Reshaping a helical minibinder against the small subunit of 2-oxoglutarate carboxylase

The target, from a bacterial 2-oxoglutarate carboxylase small subunit: MAIRKILVANRSEIAIRVFRAANELGLRTVAVFAEEDKLALHRFKADEAYQIGKGLGPIEAYLSIPEVIRVALESGADAIHPGYGLLSESPEFAEACAEAGITFIGPSPDTMRKLGNKVAARNLAIAAGVPVMPATDPLPDDMEVVKAEARRVATR

The starting binder, 85 residues long: GDDDDDEDDAAEIRRLRRRDDELFEQIERLGRILSIIARMIKDSGDDEEDREQLYRAYKAVEREQDRFTRDLYRVDEEIKRIRNQ

The binder laid two helices across the target. The first mainly covered target Tyr84 to Glu89, Leu63, Met143 and Val146. The second ran past target Lys147 and Ile59, then along a charged stretch from Arg11 to Glu24. All structures and binding outcomes here were predicted by computation, not measured. Each trial applied several swaps to the incumbent, the best design so far.

Trial 1 made Arg32Lys/Lys42Tyr/Leu54Ile/Tyr73Leu, likely giving a far poorer binder than the incumbent. Binder Arg32 had rested against target Glu89, Leu54 against target Met143 and Tyr73 against target Arg20, while Lys42 only grazed target Leu63. The variant could not be placed reliably on the target, so the cause remained unclear.

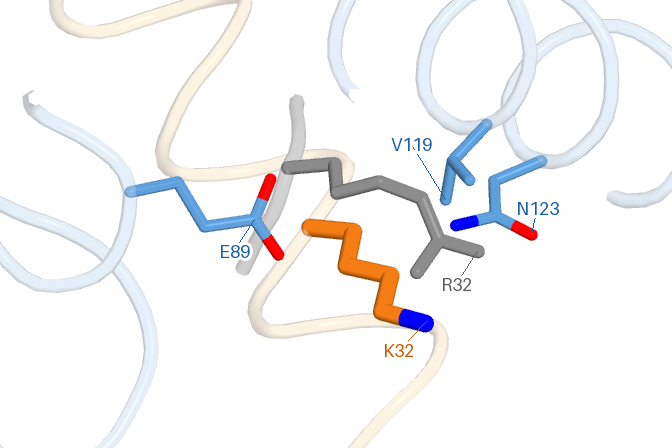
Arg32Lys near target Glu89, Val119 and Asn123, with the old side chain gray, the new one orange and target residues blue. In every panel, a dashed line is a polar contact in that particular model; the text goes by what most predictions agree on, which may be fewer bonds.

When trial 2 applied Leu34Lys/Lys59Ala/Gln65Glu, predicted binding weakened greatly, and no dependable complex emerged. Alanine removed the charge of binder Lys59, which had sat near the similarly positive target Arg11. However, the other swaps introduced charges where binder Leu34 had brushed target Gly85 and Gln65 had met target Ile14. Burying either charge may have been costly.

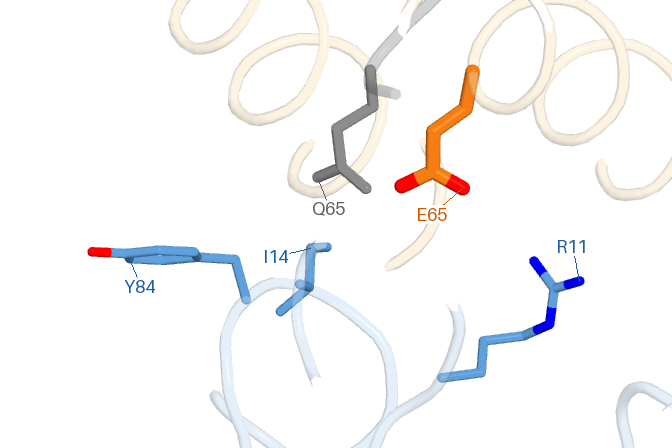
Gln65Glu beside target Arg11, Ile14 and Tyr84.

The predicted effect of Glu28Arg/Met40Tyr/Asp76Pro in trial 3 was negligible, and the incumbent stayed. Binder position 28 touched target Tyr84 with either charge. Tyr40 lost methionine's contact with target Met143, and Pro76 gave up the salt bridge to target Arg17. The binder shifted, breaking its Lys80 bridge to target Glu24, while its Tyr73 gained packing and a backbone hydrogen bond at target Arg17, perhaps compensating.

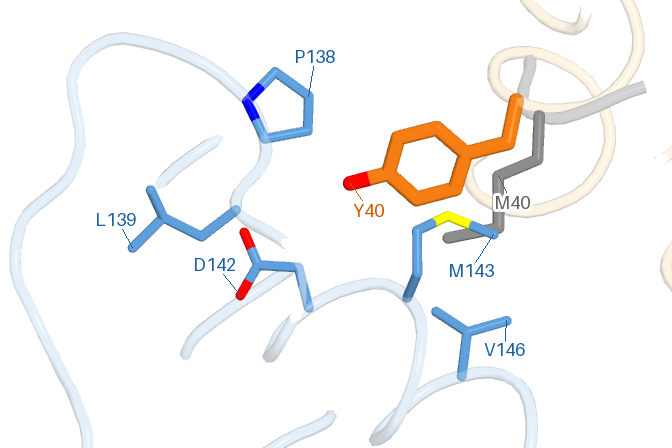
Met40Tyr near target Asp142, Met143 and Val146.

With Gln53Lys/Glu62Lys/Asp66Asn/Thr69Val, in trial 4, binding would probably be severely compromised. Binder Glu62 had formed a salt bridge with target Arg11, and Gln53 lay near target Lys147 and Arg151, so both new lysines could have been repelled. Binder Asp66 had hydrogen-bonded to target Ser12 and Glu13, and Thr69 had nestled among target Glu13, Ile14 and Arg17. No trustworthy arrangement was found to show their replacements' contacts.

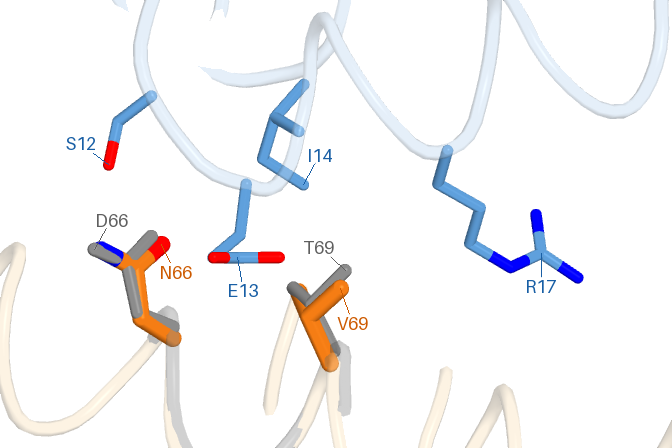
Thr69Val and Asp66Asn, overlaid on the earlier pose, beside target Ser12, Glu13, Ile14 and Arg17.

Trial 5 checked Phe24Val/Ser35Gln/Met40Tyr/Tyr55Ile, which looked like a major downgrade in the model. The binder moved, and its smaller Val24 no longer reached target Tyr84. Gln35 touched target Glu89 but lost serine's hydrogen bond to the target Leu86 backbone. Ile55 kept only target Pro58, giving up tyrosine's packing against target Ile59 and hydrogen bond to target Glu60. Tyr40 still met target Met143, so the losses elsewhere seemed likelier explanations.

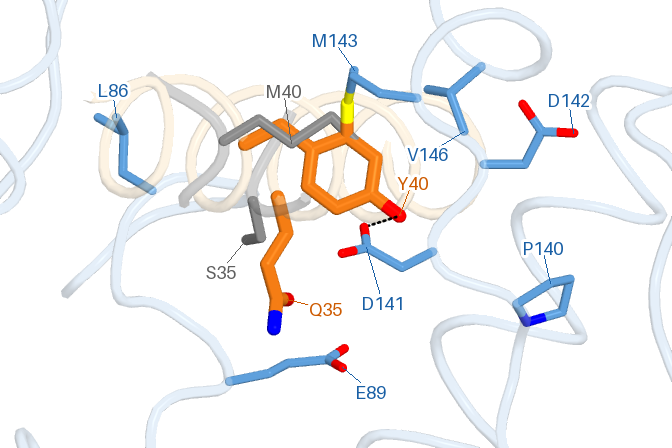
Ser35Gln and Met40Tyr near target Leu86, Glu89, Met143 and Val146.

With Gly31Ser/Ile33Asn/Ser35Asn/Leu72Tyr in place for trial 6, computed binding fell steeply, leaving no credible placement. Binder Gly31 and Ser35 had faced the target loop around Gly85, where larger side chains may not have fitted. Binder Ile33 had lacked a lasting contact, and Leu72 had leaned on target Arg17. Ser35 had now been enlarged in two poorly ranked variants, though never alone.

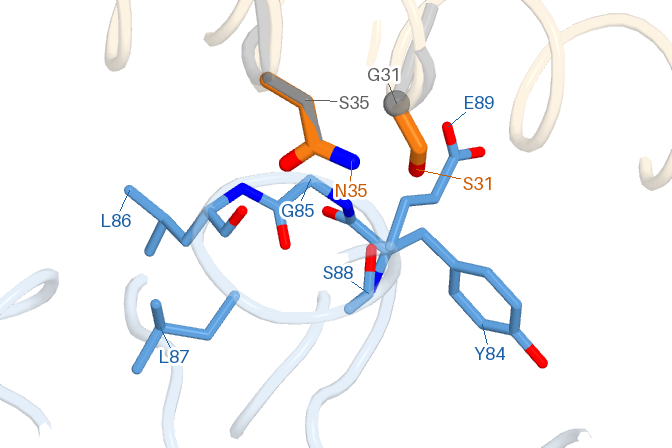
Ser35Asn and Gly31Ser, overlaid on the earlier pose, along target Tyr84 to Glu89.

Trial 7, Ala38Phe/Ala57Val/Tyr58Val, likely produced a much poorer binder, again without a settled position on the target. Binder Ala38 had sat against target Leu63 and Ala57 near target Ala150, so extra bulk could have pushed the surfaces apart. Valine at binder position 58 posed the opposite risk, removing a ring that had spanned target Ile59 and Leu86.

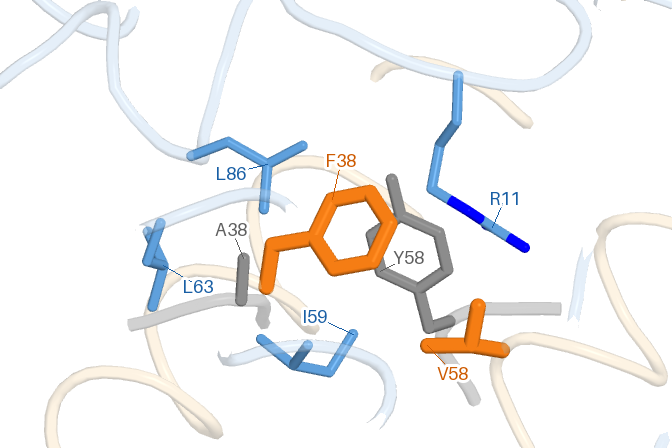
Ala38Phe and Tyr58Val near target Ile59, Leu63 and Leu86.

When trial 8 applied Leu30Met/Ile41Val/Glu62Asp/Asp66Glu, the modelled interaction weakened sharply and its geometry became uncertain. Binder Leu30 had made no regular contact, but Ile41 had touched target Ile59 and Glu60. The acidic swaps preserved charge while changing reach, which may have disturbed the salt bridge to target Arg11 or the hydrogen bonds to target Ser12 and Glu13. Chemically similar residues need not be interchangeable.

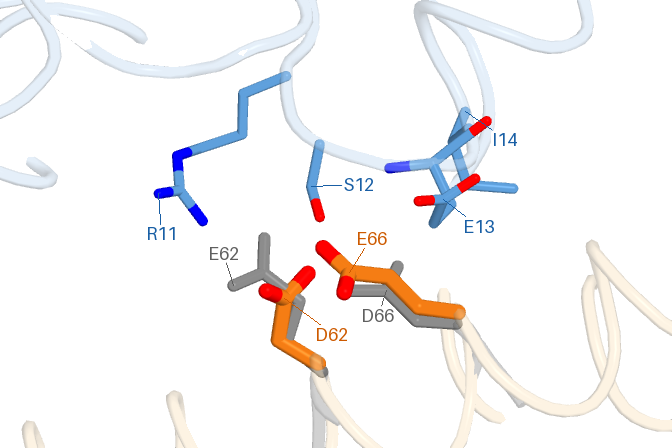
Asp66Glu and Glu62Asp, overlaid on the earlier pose, beside target Arg11 to Ile14.

The predicted effect of Asp5Leu/Lys59Phe/Asp66Asn in trial 9 was a large improvement, and this variant became the incumbent. Binder Phe59 packed against target Ile59, replacing the lysine that had sat unfavorably near target Arg11. Asn66 lost the hydrogen bond to the target Glu13 backbone but kept the one to target Ser12, and removed a negative charge beside that glutamate. Binder Gln65 gained a hydrogen bond to the target Tyr84 backbone, while position 5 remained clear of the target.

Reduced repulsion and added packing plausibly explained the gain, though no swap was isolated. The presence of Asn66 here also suggested that it had not caused the trial 4 drop by itself.

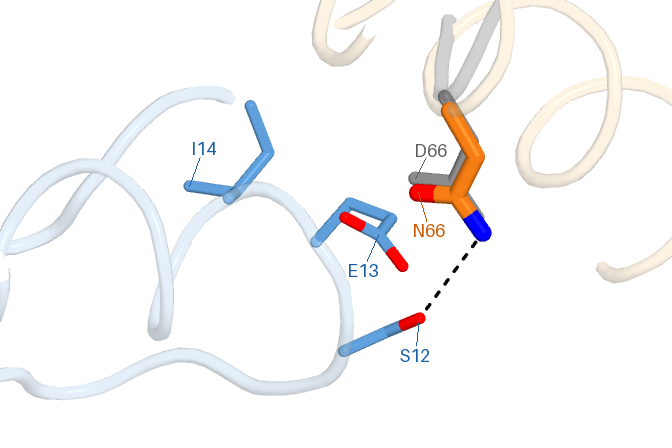
Asp66Asn beside target Ser12, Glu13 and Ile14.

With Met40Gln/Thr69Val/Leu72Met, in trial 10, binding would probably be little changed, so the incumbent remained. Binder Val69 kept threonine's contacts with target Glu13, Ile14 and Arg17, suggesting that shape mattered more than the hydroxyl. Met72 lay against target Arg17 as leucine had. Gln40 lost touch with target Met143 and Lys147, and binder Ile36 and Arg70 also lost contacts, at no evident net cost.

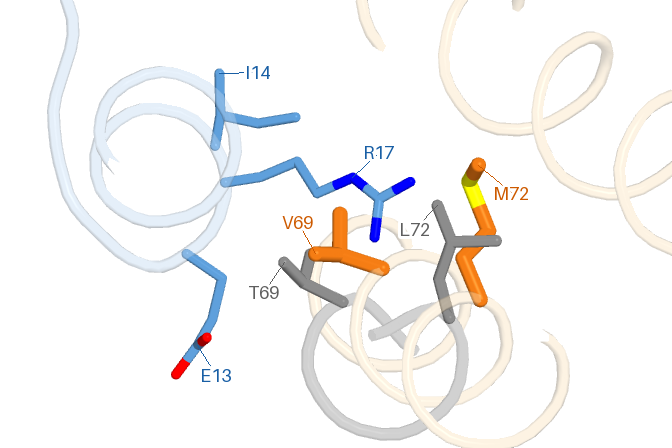
Thr69Val and Leu72Met near target Glu13, Ile14 and Arg17.

Trial 11 checked Ile37Trp/Ile41Pro/Gln65Phe/Asn66His, which looked like a severe downgrade, with no convincing complex predicted. Binder Ile37 had touched target Val146, and proline risked bending the helix where Ile41 met target Ile59 and Glu60. Binder Gln65 and Asn66 had hydrogen-bonded to target Tyr84 and Ser12, respectively. Phenylalanine's side chain cannot make such a bond, and histidine may have been too bulky.

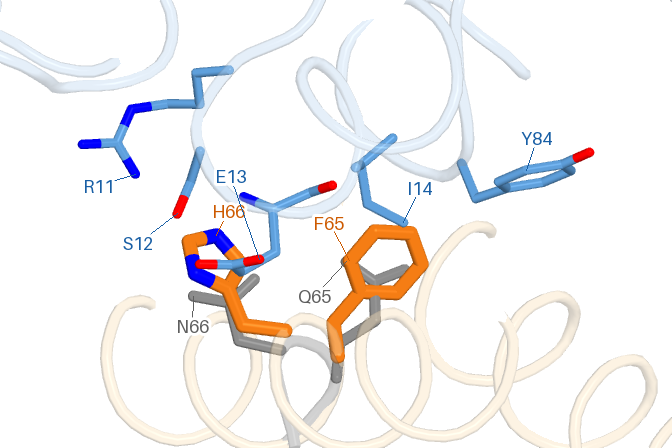
Asn66His and Gln65Phe, overlaid on the earlier pose, near target Ser12, Glu13, Ile14 and Tyr84.

With Tyr55Asp/Tyr58Ile/Gln65Glu in place for trial 12, predicted binding fell a long way, and no reliable fit was found. The swaps removed both binder tyrosines flanking target Ile59 and put an acid where Tyr55 had hydrogen-bonded to target Glu60. Glu65 also lacked the amide donor that had probably bonded to the target Tyr84 backbone. Any of these could have contributed.

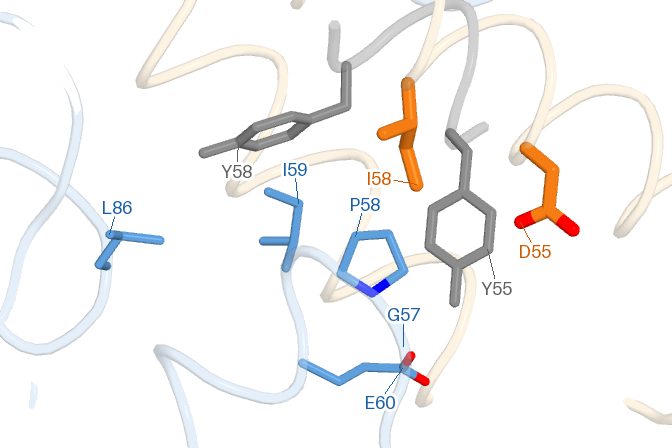
Tyr55Asp and Tyr58Ile around target Pro58, Ile59, Glu60 and Leu86.

Trial 13, Glu28Lys/Arg39Asn/Leu72Glu/Tyr73Ala, likely gave a better binder and became the incumbent. Binder Glu72 formed a salt bridge with target Arg17, where leucine had only packed. Ala73 largely gave up tyrosine's contact with target Arg20, which now paired with binder Asp76 and Glu77, although it also lay near the positive binder Lys80. Removing the ring may have opened the way for those acids. Binder Lys28 still touched target Tyr84 and position 39 still skimmed target Leu63, making the new charge pairs the likeliest source of the gain.

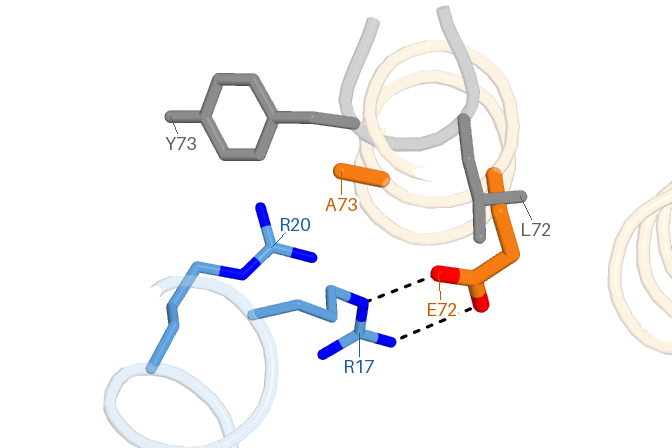
Tyr73Ala and Leu72Glu beside target Arg17 and Arg20.

When trial 14 applied Gln26Ile/Arg29Gln/Glu64Pro, predicted binding persisted at about the same level, and the swaps were not kept. Binder position 29 traded target Pro134 for Thr136, while the previously uninvolved positions 26 and 64 made only glancing contacts. Salt bridges from binder Asp50 to target Lys147 and from binder Asp76 to target Arg20 disappeared, but so did the close approach of binder Lys80 to that arginine, perhaps an offset.

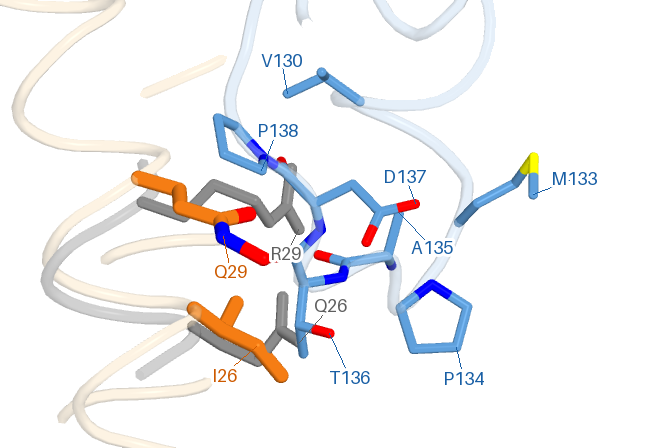
Arg29Gln and Gln26Ile near target Pro134, Ala135 and Thr136.

In trial 15, Gln53Glu/Arg56Ser/Glu77Asp left computed binding comparable to that of the incumbent, which was retained. Binder Glu53 lost glutamine's hydrogen bond to target Arg151, and Ser56 lost a faint contact with target Ala154. The shorter Asp77 kept the salt bridge to target Arg20 without crowding target Glu24. That relief may have balanced the losses, which included binder Phe24 against target Tyr84 and the binder Asp50 bridge to target Lys147.

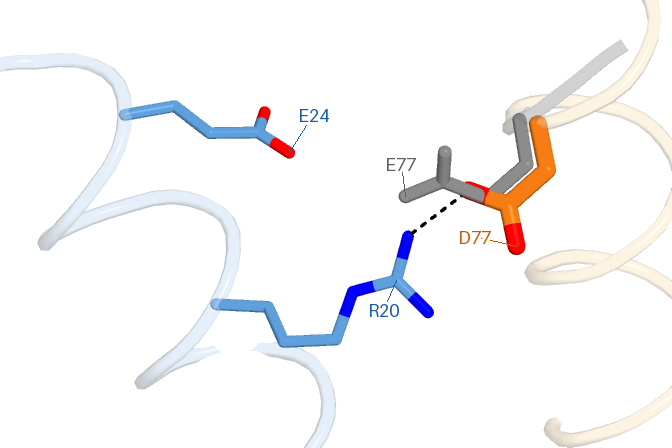
Glu77Asp near target Arg20 and Glu24.

The best design overall came from trial 13 and carried Asp5Leu/Glu28Lys/Arg39Asn/Lys59Phe/Asp66Asn/Leu72Glu/Tyr73Ala. It was predicted to bind far better than the start, with a confidently modelled interface.

Its sequence: GDDDLDEDDAAEIRRLRRRDDELFEQIKRLGRILSIIANMIKDSGDDEEDREQLYRAYFAVEREQNRFTRDEARVDEEIKRIRNQ

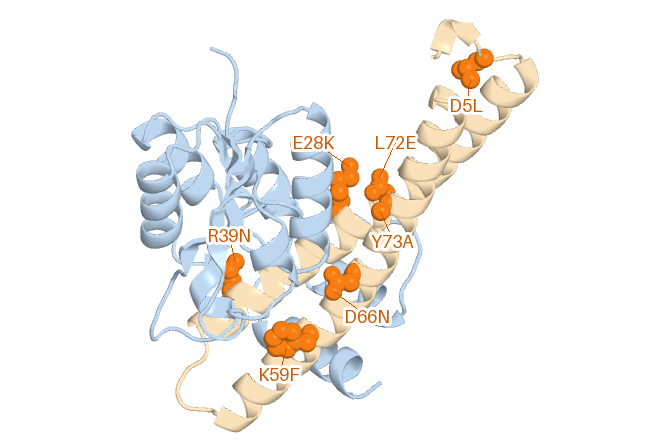
The whole final complex, with the target pale blue, the binder pale orange and side chains differing from the start as orange spheres.

Taken together, and allowing that swaps were always tested in groups, the predictions favored binder aromatics at 55, 58 and 59 around target Ile59, supported by Ile41. They favored small binder residues at 31, 35 and 38, against the target's Gly85 loop and Leu63. Neutral amides suited binder positions 65 and 66, hydrogen-bonding to the target Tyr84 backbone and Ser12. Acids suited the target's arginines, with binder Glu62 facing Arg11 and binder positions 72, 76 and 77 facing Arg17 and Arg20, alongside a small residue at 73. Binder positions 28, 40 and 69 tolerated some variety.

The predictions argued against placing positive charge near target Arg11, shrinking the binder tyrosines at 55 and 58, enlarging its small contact residues, or altering Glu62 or Gln65.